The target is UPF0346 protein AKA01nite_12130, from Lactobacillales.

Target sequence: MRRSFYHYVKTLRDPYKKDNITLFANAVDNDGTFPKHSTHYNELSDYLEMNGDYVISMEVFDEVFQMYKDNNK

Starting nanobody, numbered sequentially along its chain: QVQLQESGGGLVQPGGSLRLSCAASGSISSILSKGWYRQTPGNQRELVATIAEGGRIKYADSLKGRFTISRENAENTVYLQMNSLKPEDTAIYYCKYRLQIGEYGSETYWGQGTQVTVSS

A model of the two together, with the target as the first chain:
Amino acid sequence: MRRSFYHYVKTLRDPYKKDNITLFANAVDNDGTFPKHSTHYNELSDYLEMNGDYVISMEVFDEVFQMYKDNNK
Amino acid sequence: QVQLQESGGGLVQPGGSLRLSCAASGSISSILSKGWYRQTPGNQRELVATIAEGGRIKYADSLKGRFTISRENAENTVYLQMNSLKPEDTAIYYCKYRLQIGEYGSETYWGQGTQVTVSS
Repeated sequence: MRRSFYHYVKTLRDPYKKDNITLFANAVDNDGTFPKHSTHYNELSDYLEMNGDYVISMEVFDEVFQMYKDNNK
Repeated sequence: QVQLQESGGGLVQPGGSLRLSCAASGSISSILSKGWYRQTPGNQRELVATIAEGGRIKYADSLKGRFTISRENAENTVYLQMNSLKPEDTAIYYCKYRLQIGEYGSETYWGQGTQVTVSS
């Protein structure tokens, strides 16, 4: 993959949208400890379960990760 | 094809202890995390403790130092040791497993719940 999950997710930010994907992206952008170079599902999953109190559900993460895979060619 | 069975709940006096266990059976794929949640009537399930595949552990801040999560990997079992129990700990306790599905994705499984009642 050419860019990291963090850098992909930043493209989804919008301070005025309230859908779950946008809320996730805004929160990740504000997370100063997020793994900014990771491309790996299991590493990101583990991080978010331990440090991602802002995540509404891990299903949102799974959806965004699928989008990342589909758009990071 | 995954079933979770909790055990170890019951009635206990304040200050007492209980140990919950949860065994997983069926077609167990890679486990991303397992843990315990609890729920009182009219409220959402809240985290008690979770342990990730790599062994890192998270506890709810309000339970600090009273509860201990542990696991037995060979038996697909997770435990919750609850000490110094208070009436506020009265709830239905659910175990939760999150299993990896395919290369990217997961599925969550819940047990049926076990009642813990802390009362004089």

All structures here, and all verdicts on whether a swap raises, lowers or preserves binding, are computed rather than measured.

Would swapping the binder's arginine 98 to tyrosine and serine 106 to lysine improve on the starting design?

Prediction: No, a large setback. In the starting design, Arg98 in CDR3 forms salt bridges with the target's Glu49 and Asp62, hydrogen-bonds to Tyr41 and Ser45, and rests against Met58. Binder Ser106 also hydrogen-bonds to Asp62. The variant cannot be placed reliably on the target, so the starting design remains the current lead.

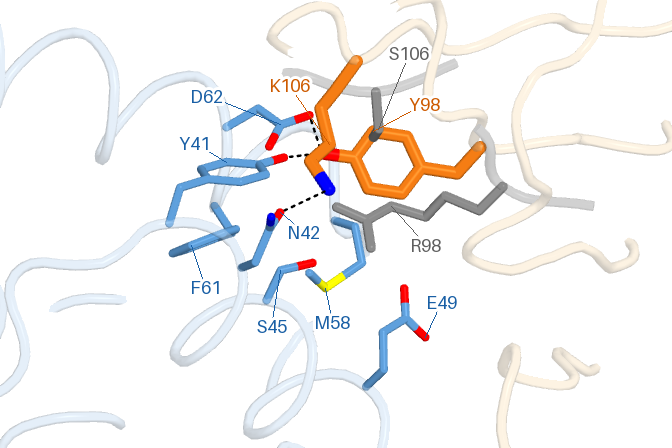
Arginine 98 to tyrosine and serine 106 to lysine, with old side chains gray, new ones orange, and target residues including Glu49 and Asp62 blue. Here and below, any dashes link polar atoms that lie close in one sampled model; a bond that most other predictions lack is treated as absent in the text.

Would arginine 56 to serine, with isoleucine 57 to serine, help or hurt the interaction?

Prediction: Help, and both swaps enter the current lead. Ser56 in CDR2 gives up a salt bridge to target Asp46 but still lies against Met50, which position 57 only grazes either way. Binder Ser33 gains packing against target Glu49, and binder Glu53 gains a hydrogen bond to Asn42, though it also nears the like-charged Asp46. Smaller side chains may let the loop settle differently.

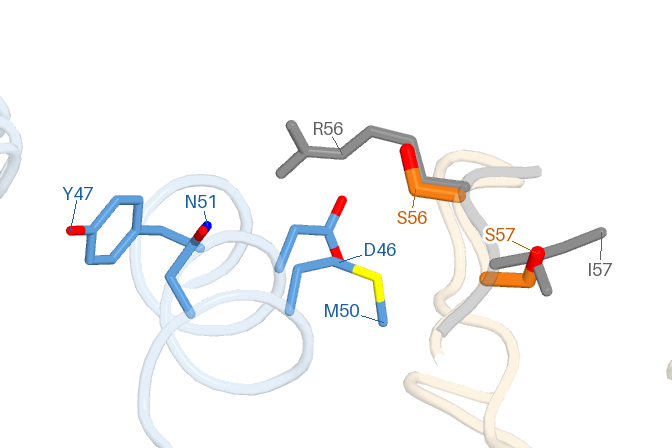
Arginine 56 to serine and isoleucine 57 to serine, with target Asp46 and Met50.

Does leucine 32 to lysine, with glycine 105 to leucine, weaken or strengthen the binder's grip?

Prediction: It weakens it greatly. Position 32 in CDR1 trades packing against target Tyr41 for a hydrogen bond to Asn42, while position 105 stays peripheral. The binder's Glu53, Gly54 and Arg98 lose hydrogen bonds to target Asn42, Asp46 and Tyr41 respectively, suggesting a wider disturbance.

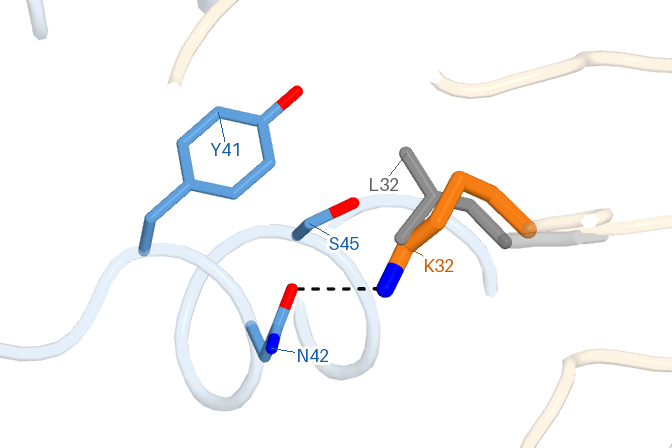
Leucine 32 to lysine, with target Tyr41, Asn42 and Ser45.

Does serine 57 to tyrosine, with tyrosine 104 to phenylalanine, improve binding?

Prediction: No, it makes binding worse. Phe104 keeps the packing against target Phe65 and Lys69 and adds Tyr41 and Gln66, while Tyr57 still only brushes target Met50. These contacts do not explain the decline.

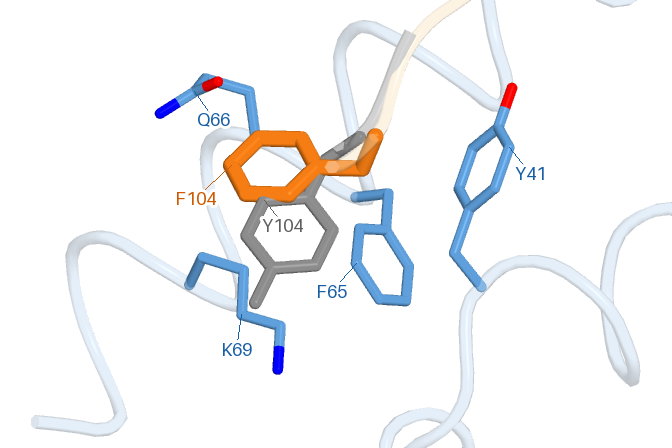
Tyrosine 104 to phenylalanine, with target Tyr41, Phe65, Gln66 and Lys69.

Is arginine 98 to tyrosine, with glutamine 100 to threonine, favourable or unfavourable for binding?

Prediction: Strongly unfavourable. In the current lead, Arg98 pairs with target Glu49, while Gln100 lies against target Tyr41 and hydrogen-bonds to Asn42. With both replaced, no dependable complex emerges. Losing the positive charge is a plausible cause, though this trial does not isolate it.

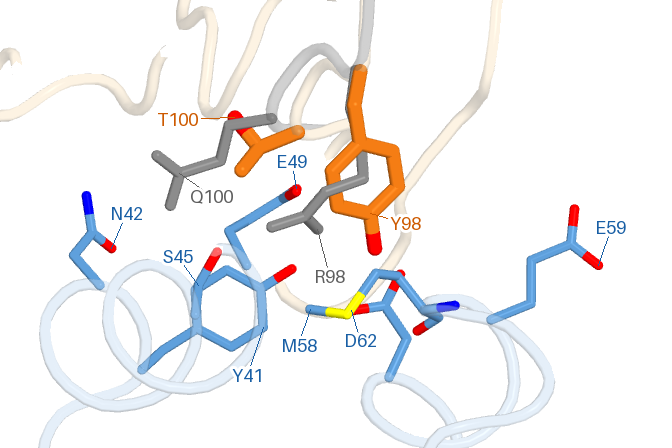
Arginine 98 to tyrosine and glutamine 100 to threonine, overlaid on the earlier pose with target Tyr41, Asn42 and Glu49.

In which direction does serine 56 to aspartate, with arginine 98 to leucine, push binding?

Prediction: Sharply downward. Leucine cannot supply Arg98's salt bridge or hydrogen bonds, and aspartate puts a charge where Ser56 meets target Met50. Both swaps make the binder more negative against an acidic surface, perhaps explaining why no convincing fit appears.

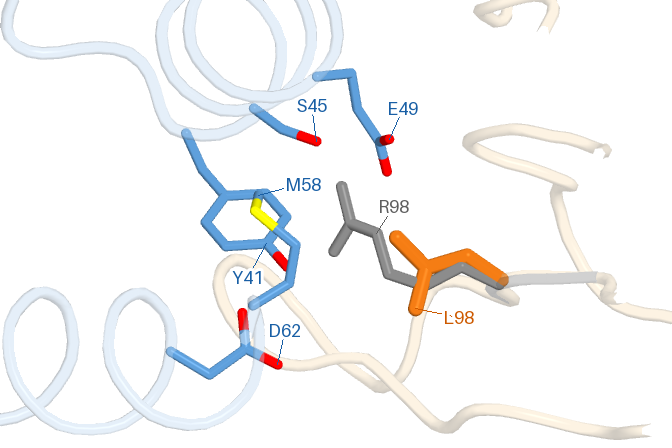
Arginine 98 to leucine, overlaid on the earlier pose with target Tyr41, Ser45 and Glu49.

Would threonine 108 to tyrosine improve on the current lead?

Prediction: No, a setback. Thr108 has no consistent contact with the target, whereas tyrosine reaches the backbone of target Met58 with a hydrogen bond. Meanwhile, binder Ser33 stops packing against Glu49. The new bond may come at the expense of fit elsewhere.

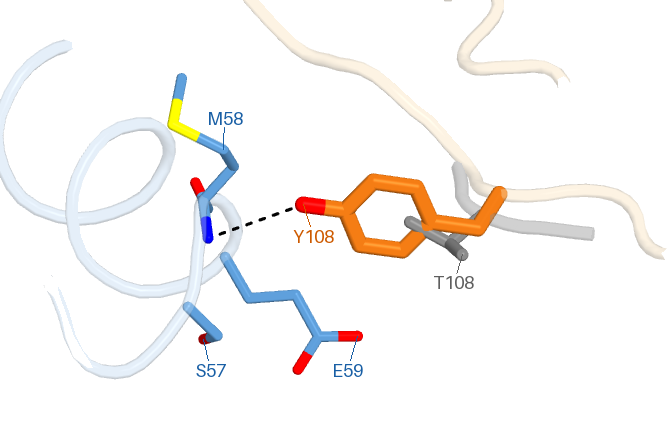
Threonine 108 to tyrosine, with target Ser57, Met58 and Glu59.

Would leucine 32 to threonine, with glycine 105 to lysine, help or hurt?

Prediction: Hurt, badly. Thr32 loses leucine's packing against target Tyr41 and only skims Ser45, while Lys105 stays marginal. Binder Ser106 exchanges a hydrogen bond to target Asp62 for one to Tyr41, and binder Glu53 and Arg98 lose theirs to Asn42 and Ser45. Threonine may be too short, or position 105 may need glycine's flexibility.

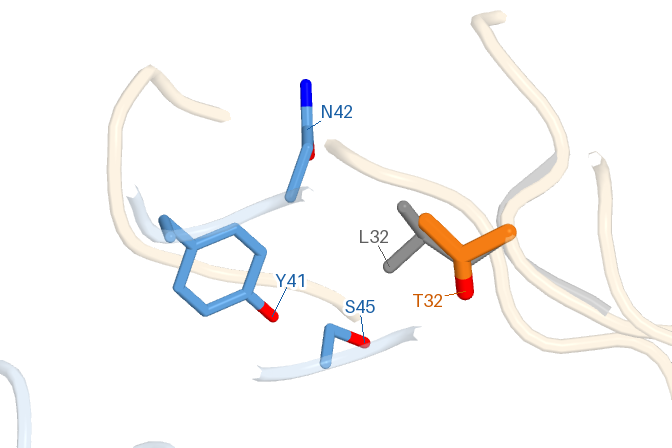
Leucine 32 to threonine, with target Tyr41, Asn42 and Ser45.

Does alanine 52 to valine weaken or strengthen the grip?

Prediction: It strengthens it, and Val52 joins the current lead. Alanine in this CDR2 position scarcely reaches the target's helical Asp46, Glu49 and Met50, whereas valine sits against them all. Its extra methyl groups probably fill a gap, outweighing the loss of binder Ser33's packing against Glu49.

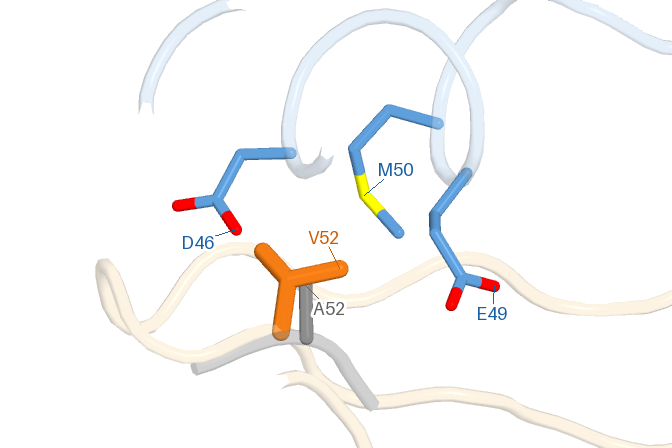
Alanine 52 to valine, with target Asp46, Glu49 and Met50.

Does valine 52 to threonine improve binding?

Prediction: No, binding worsens. Threonine keeps contact with target Asp46 and Met50 but drops Glu49, and binder Gly54 loses its backbone hydrogen bond to Asp46. Threonine is nearly valine's shape, with a hydroxyl replacing a methyl, so the site appears to prefer nonpolar bulk.

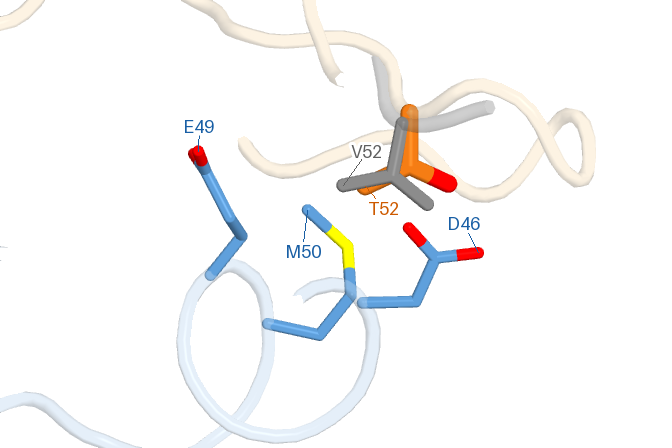
Valine 52 to threonine, with target Asp46, Glu49 and Met50.

Is glutamate 53 to arginine, with glutamine 100 to leucine, favourable or unfavourable?

Prediction: Favourable, and the current lead takes both swaps. Binder Glu53 hydrogen-bonds to target Asn42 but sits near the negative Asp46. Arginine packs against both and turns that likely repulsion into a salt bridge. Leu100 keeps contact with target Tyr41 while giving up a hydrogen bond to Asn42. The charge reversal is an appealing explanation, but neither swap is tested alone.

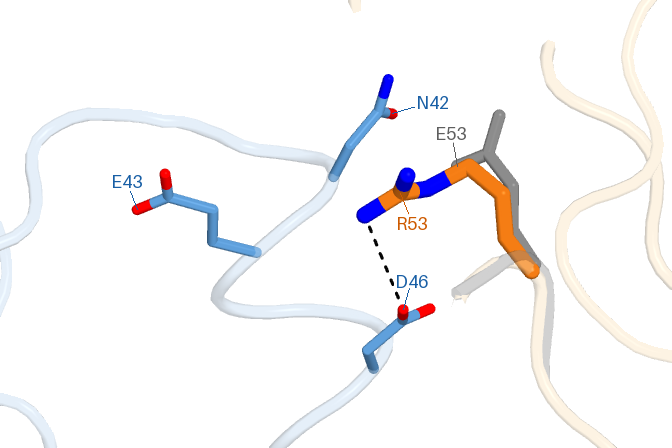
Glutamate 53 to arginine, with target Asn42, Glu43 and Asp46.

In which direction does leucine 100 to lysine, with glutamate 103 to aspartate, push binding?

Prediction: Nowhere much, so the current lead stands. Lys100 still lies against target Tyr41 and adds packing and a hydrogen bond with Asn42. Either acid at position 103 only grazes Tyr41. Lysine's hydrocarbon stem may stand in for leucine.

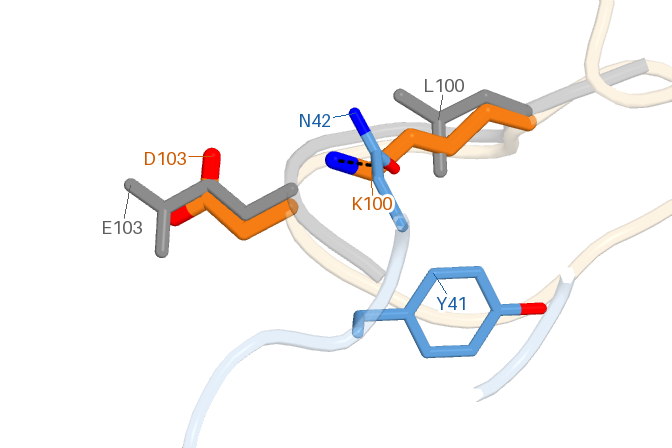
Leucine 100 to lysine and glutamate 103 to aspartate, with target Tyr41 and Asn42.

Would leucine 32 to tryptophan improve on the current lead?

Prediction: No, a setback. Tryptophan extends leucine's contact with target Tyr41 to Asn42, and binder Arg53 gains a backbone hydrogen bond to Asp46. However, binder Leu100 loses its packing against Tyr41, suggesting that the large ring crowds out a neighbour.

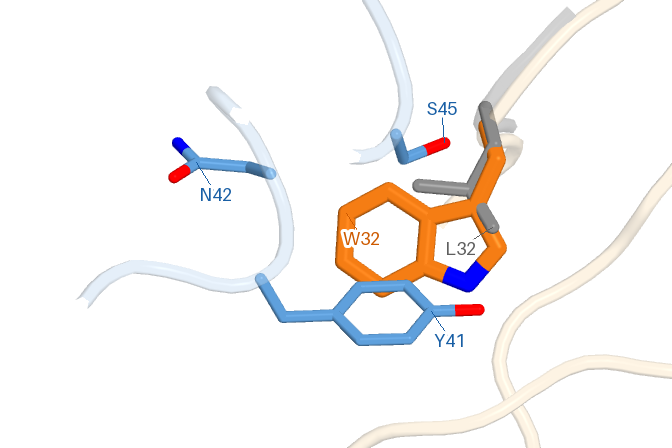
Leucine 32 to tryptophan, with target Tyr41, Asn42 and Ser45.

Would arginine 98 to glutamine help or hurt the interaction?

Prediction: Hurt, severely, leaving no trustworthy placement on the target. Glutamine can hydrogen-bond, but it is shorter and uncharged. This trial isolates Arg98, and suggests that its reach and charge are needed to engage target Glu49 together with Tyr41, Ser45 and Met58.

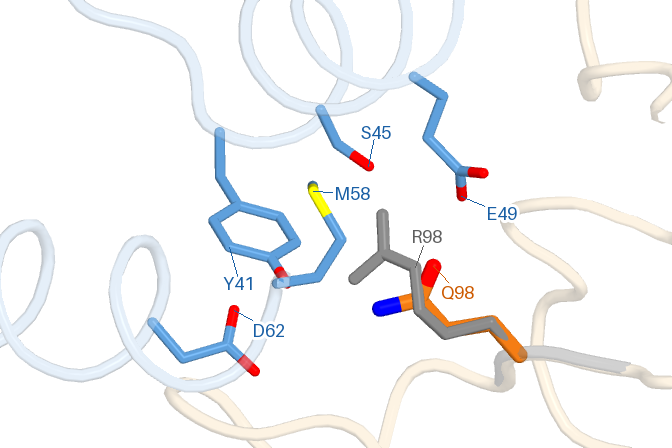
Arginine 98 to glutamine, overlaid on the earlier pose with target Tyr41, Ser45, Glu49 and Met58.

Does serine 33 to glycine, with glycine 54 to leucine, weaken or strengthen the grip?

Prediction: It weakens it. Gly33 lacks serine's hydrogen bond to target Glu49, and Leu54 merely brushes target Asp46, where glycine's backbone makes a hydrogen bond. Either loss could be responsible.

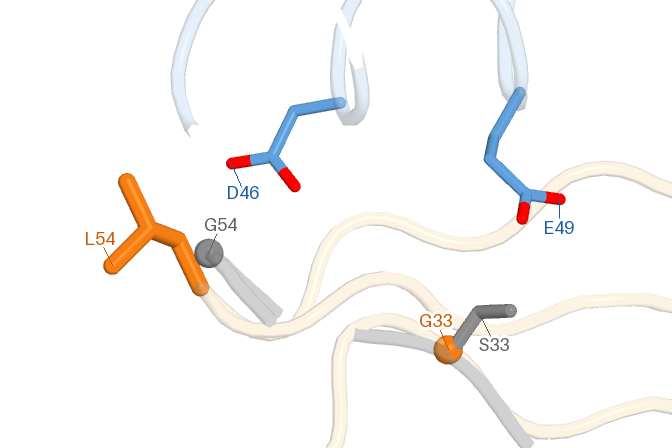
Serine 33 to glycine and glycine 54 to leucine, with target Asp46 and Glu49.

Does lysine 58 to leucine, with arginine 98 to tyrosine, improve binding?

Prediction: No, it makes binding far worse. Binder Lys58 rests against target Met50 and forms a salt bridge with target Asp53. Without it and Arg98, the binder's position becomes uncertain. Since replacing Arg98 alone can do that, this trial says little about Lys58.

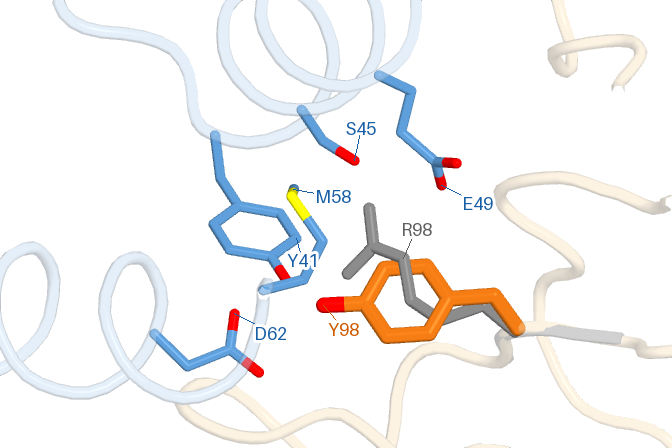
Arginine 98 to tyrosine, overlaid on the earlier pose with target Tyr41, Glu49 and Met58.

Is leucine 32 to tyrosine, with arginine 98 to phenylalanine, favourable or unfavourable?

Prediction: Very unfavourable, with no reliable bound arrangement. Both original residues contact target Tyr41, but offering it aromatic partners apparently cannot make up for Arg98's polar bonds.

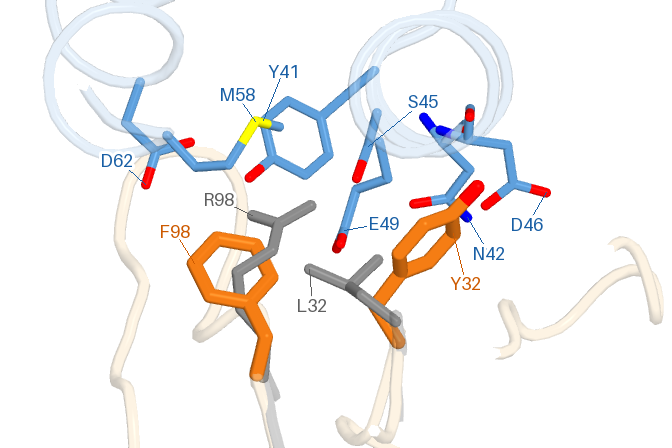
Leucine 32 to tyrosine and arginine 98 to phenylalanine, overlaid on the earlier pose with target Tyr41, Asn42 and Glu49.

In which direction does threonine 50 to glutamate push binding?

Prediction: Steeply downward. Binder Thr50 makes only glancing contact with target Glu49, yet the variant finds no credible fit. A longer, negative side chain probably repels Glu49 or crowds the interface there.

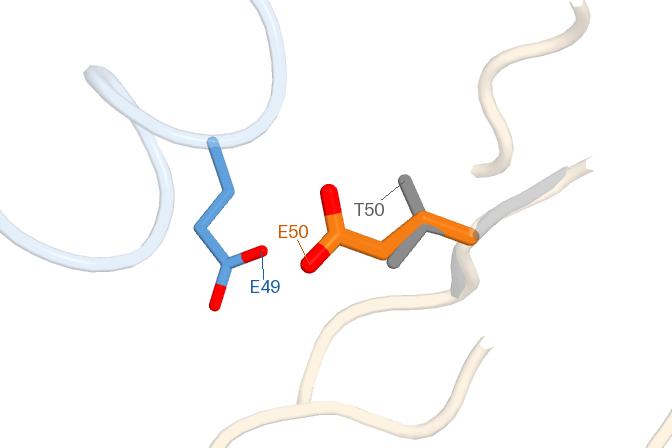
Threonine 50 to glutamate, overlaid on the earlier pose with target Glu49.

Which design comes out best overall?

Prediction: The one carrying arginine 56 to serine, isoleucine 57 to serine, alanine 52 to valine, glutamate 53 to arginine and glutamine 100 to leucine. It is expected to bind far better than the starting design, with moderate confidence in its modelled interface.

Final sequence: QVQLQESGGGLVQPGGSLRLSCAASGSISSILSKGWYRQTPGNQRELVATIVRGGSSKYADSLKGRFTISRENAENTVYLQMNSLKPEDTAIYYCKYRLLIGEYGSETYWGQGTQVTVSS

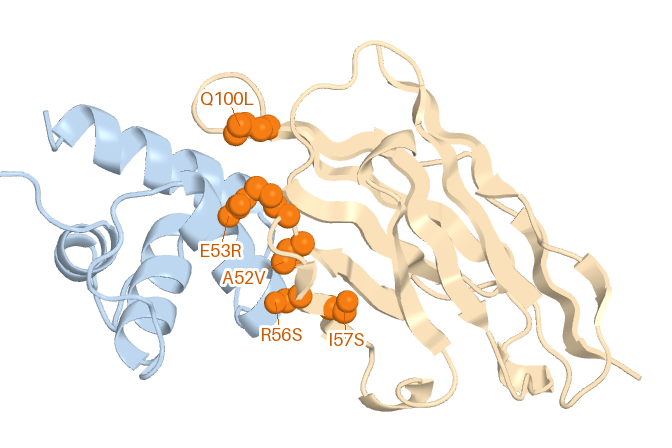
The whole final complex, with the target pale blue, the binder pale orange, and side chains that differ from the start as orange spheres.

What does this target want from a binder?

The predictions favour positive charges facing its acidic, mostly helical surface. Foremost is binder Arg98, paired with target Glu49 and also engaging Tyr41, Ser45 and Met58. In the best design, binder Arg53 and Lys58 add salt bridges to the target's Asp46 and Asp53.

Around these, they favour modest nonpolar side chains: Val52 against target Asp46, Glu49 and Met50, and Leu32 and Leu100 against target Tyr41, although lysine seems tolerated at 100. Binder Tyr104 covers the target's Tyr41, Phe65, Gln66 and Lys69. Small binder residues complete the fit, with Ser33, the Gly54 backbone and Ser106 hydrogen-bonding to target Glu49, Asp46 and Asp62 respectively, and Ser56 resting against Met50.

They argue against replacing Arg98, and against glutamate at binder position 50, threonine at 52, tryptophan at 32 and tyrosine at 108. An added contact is no guarantee of better predicted binding, so each is best weighed against what the rest of the interface gives up.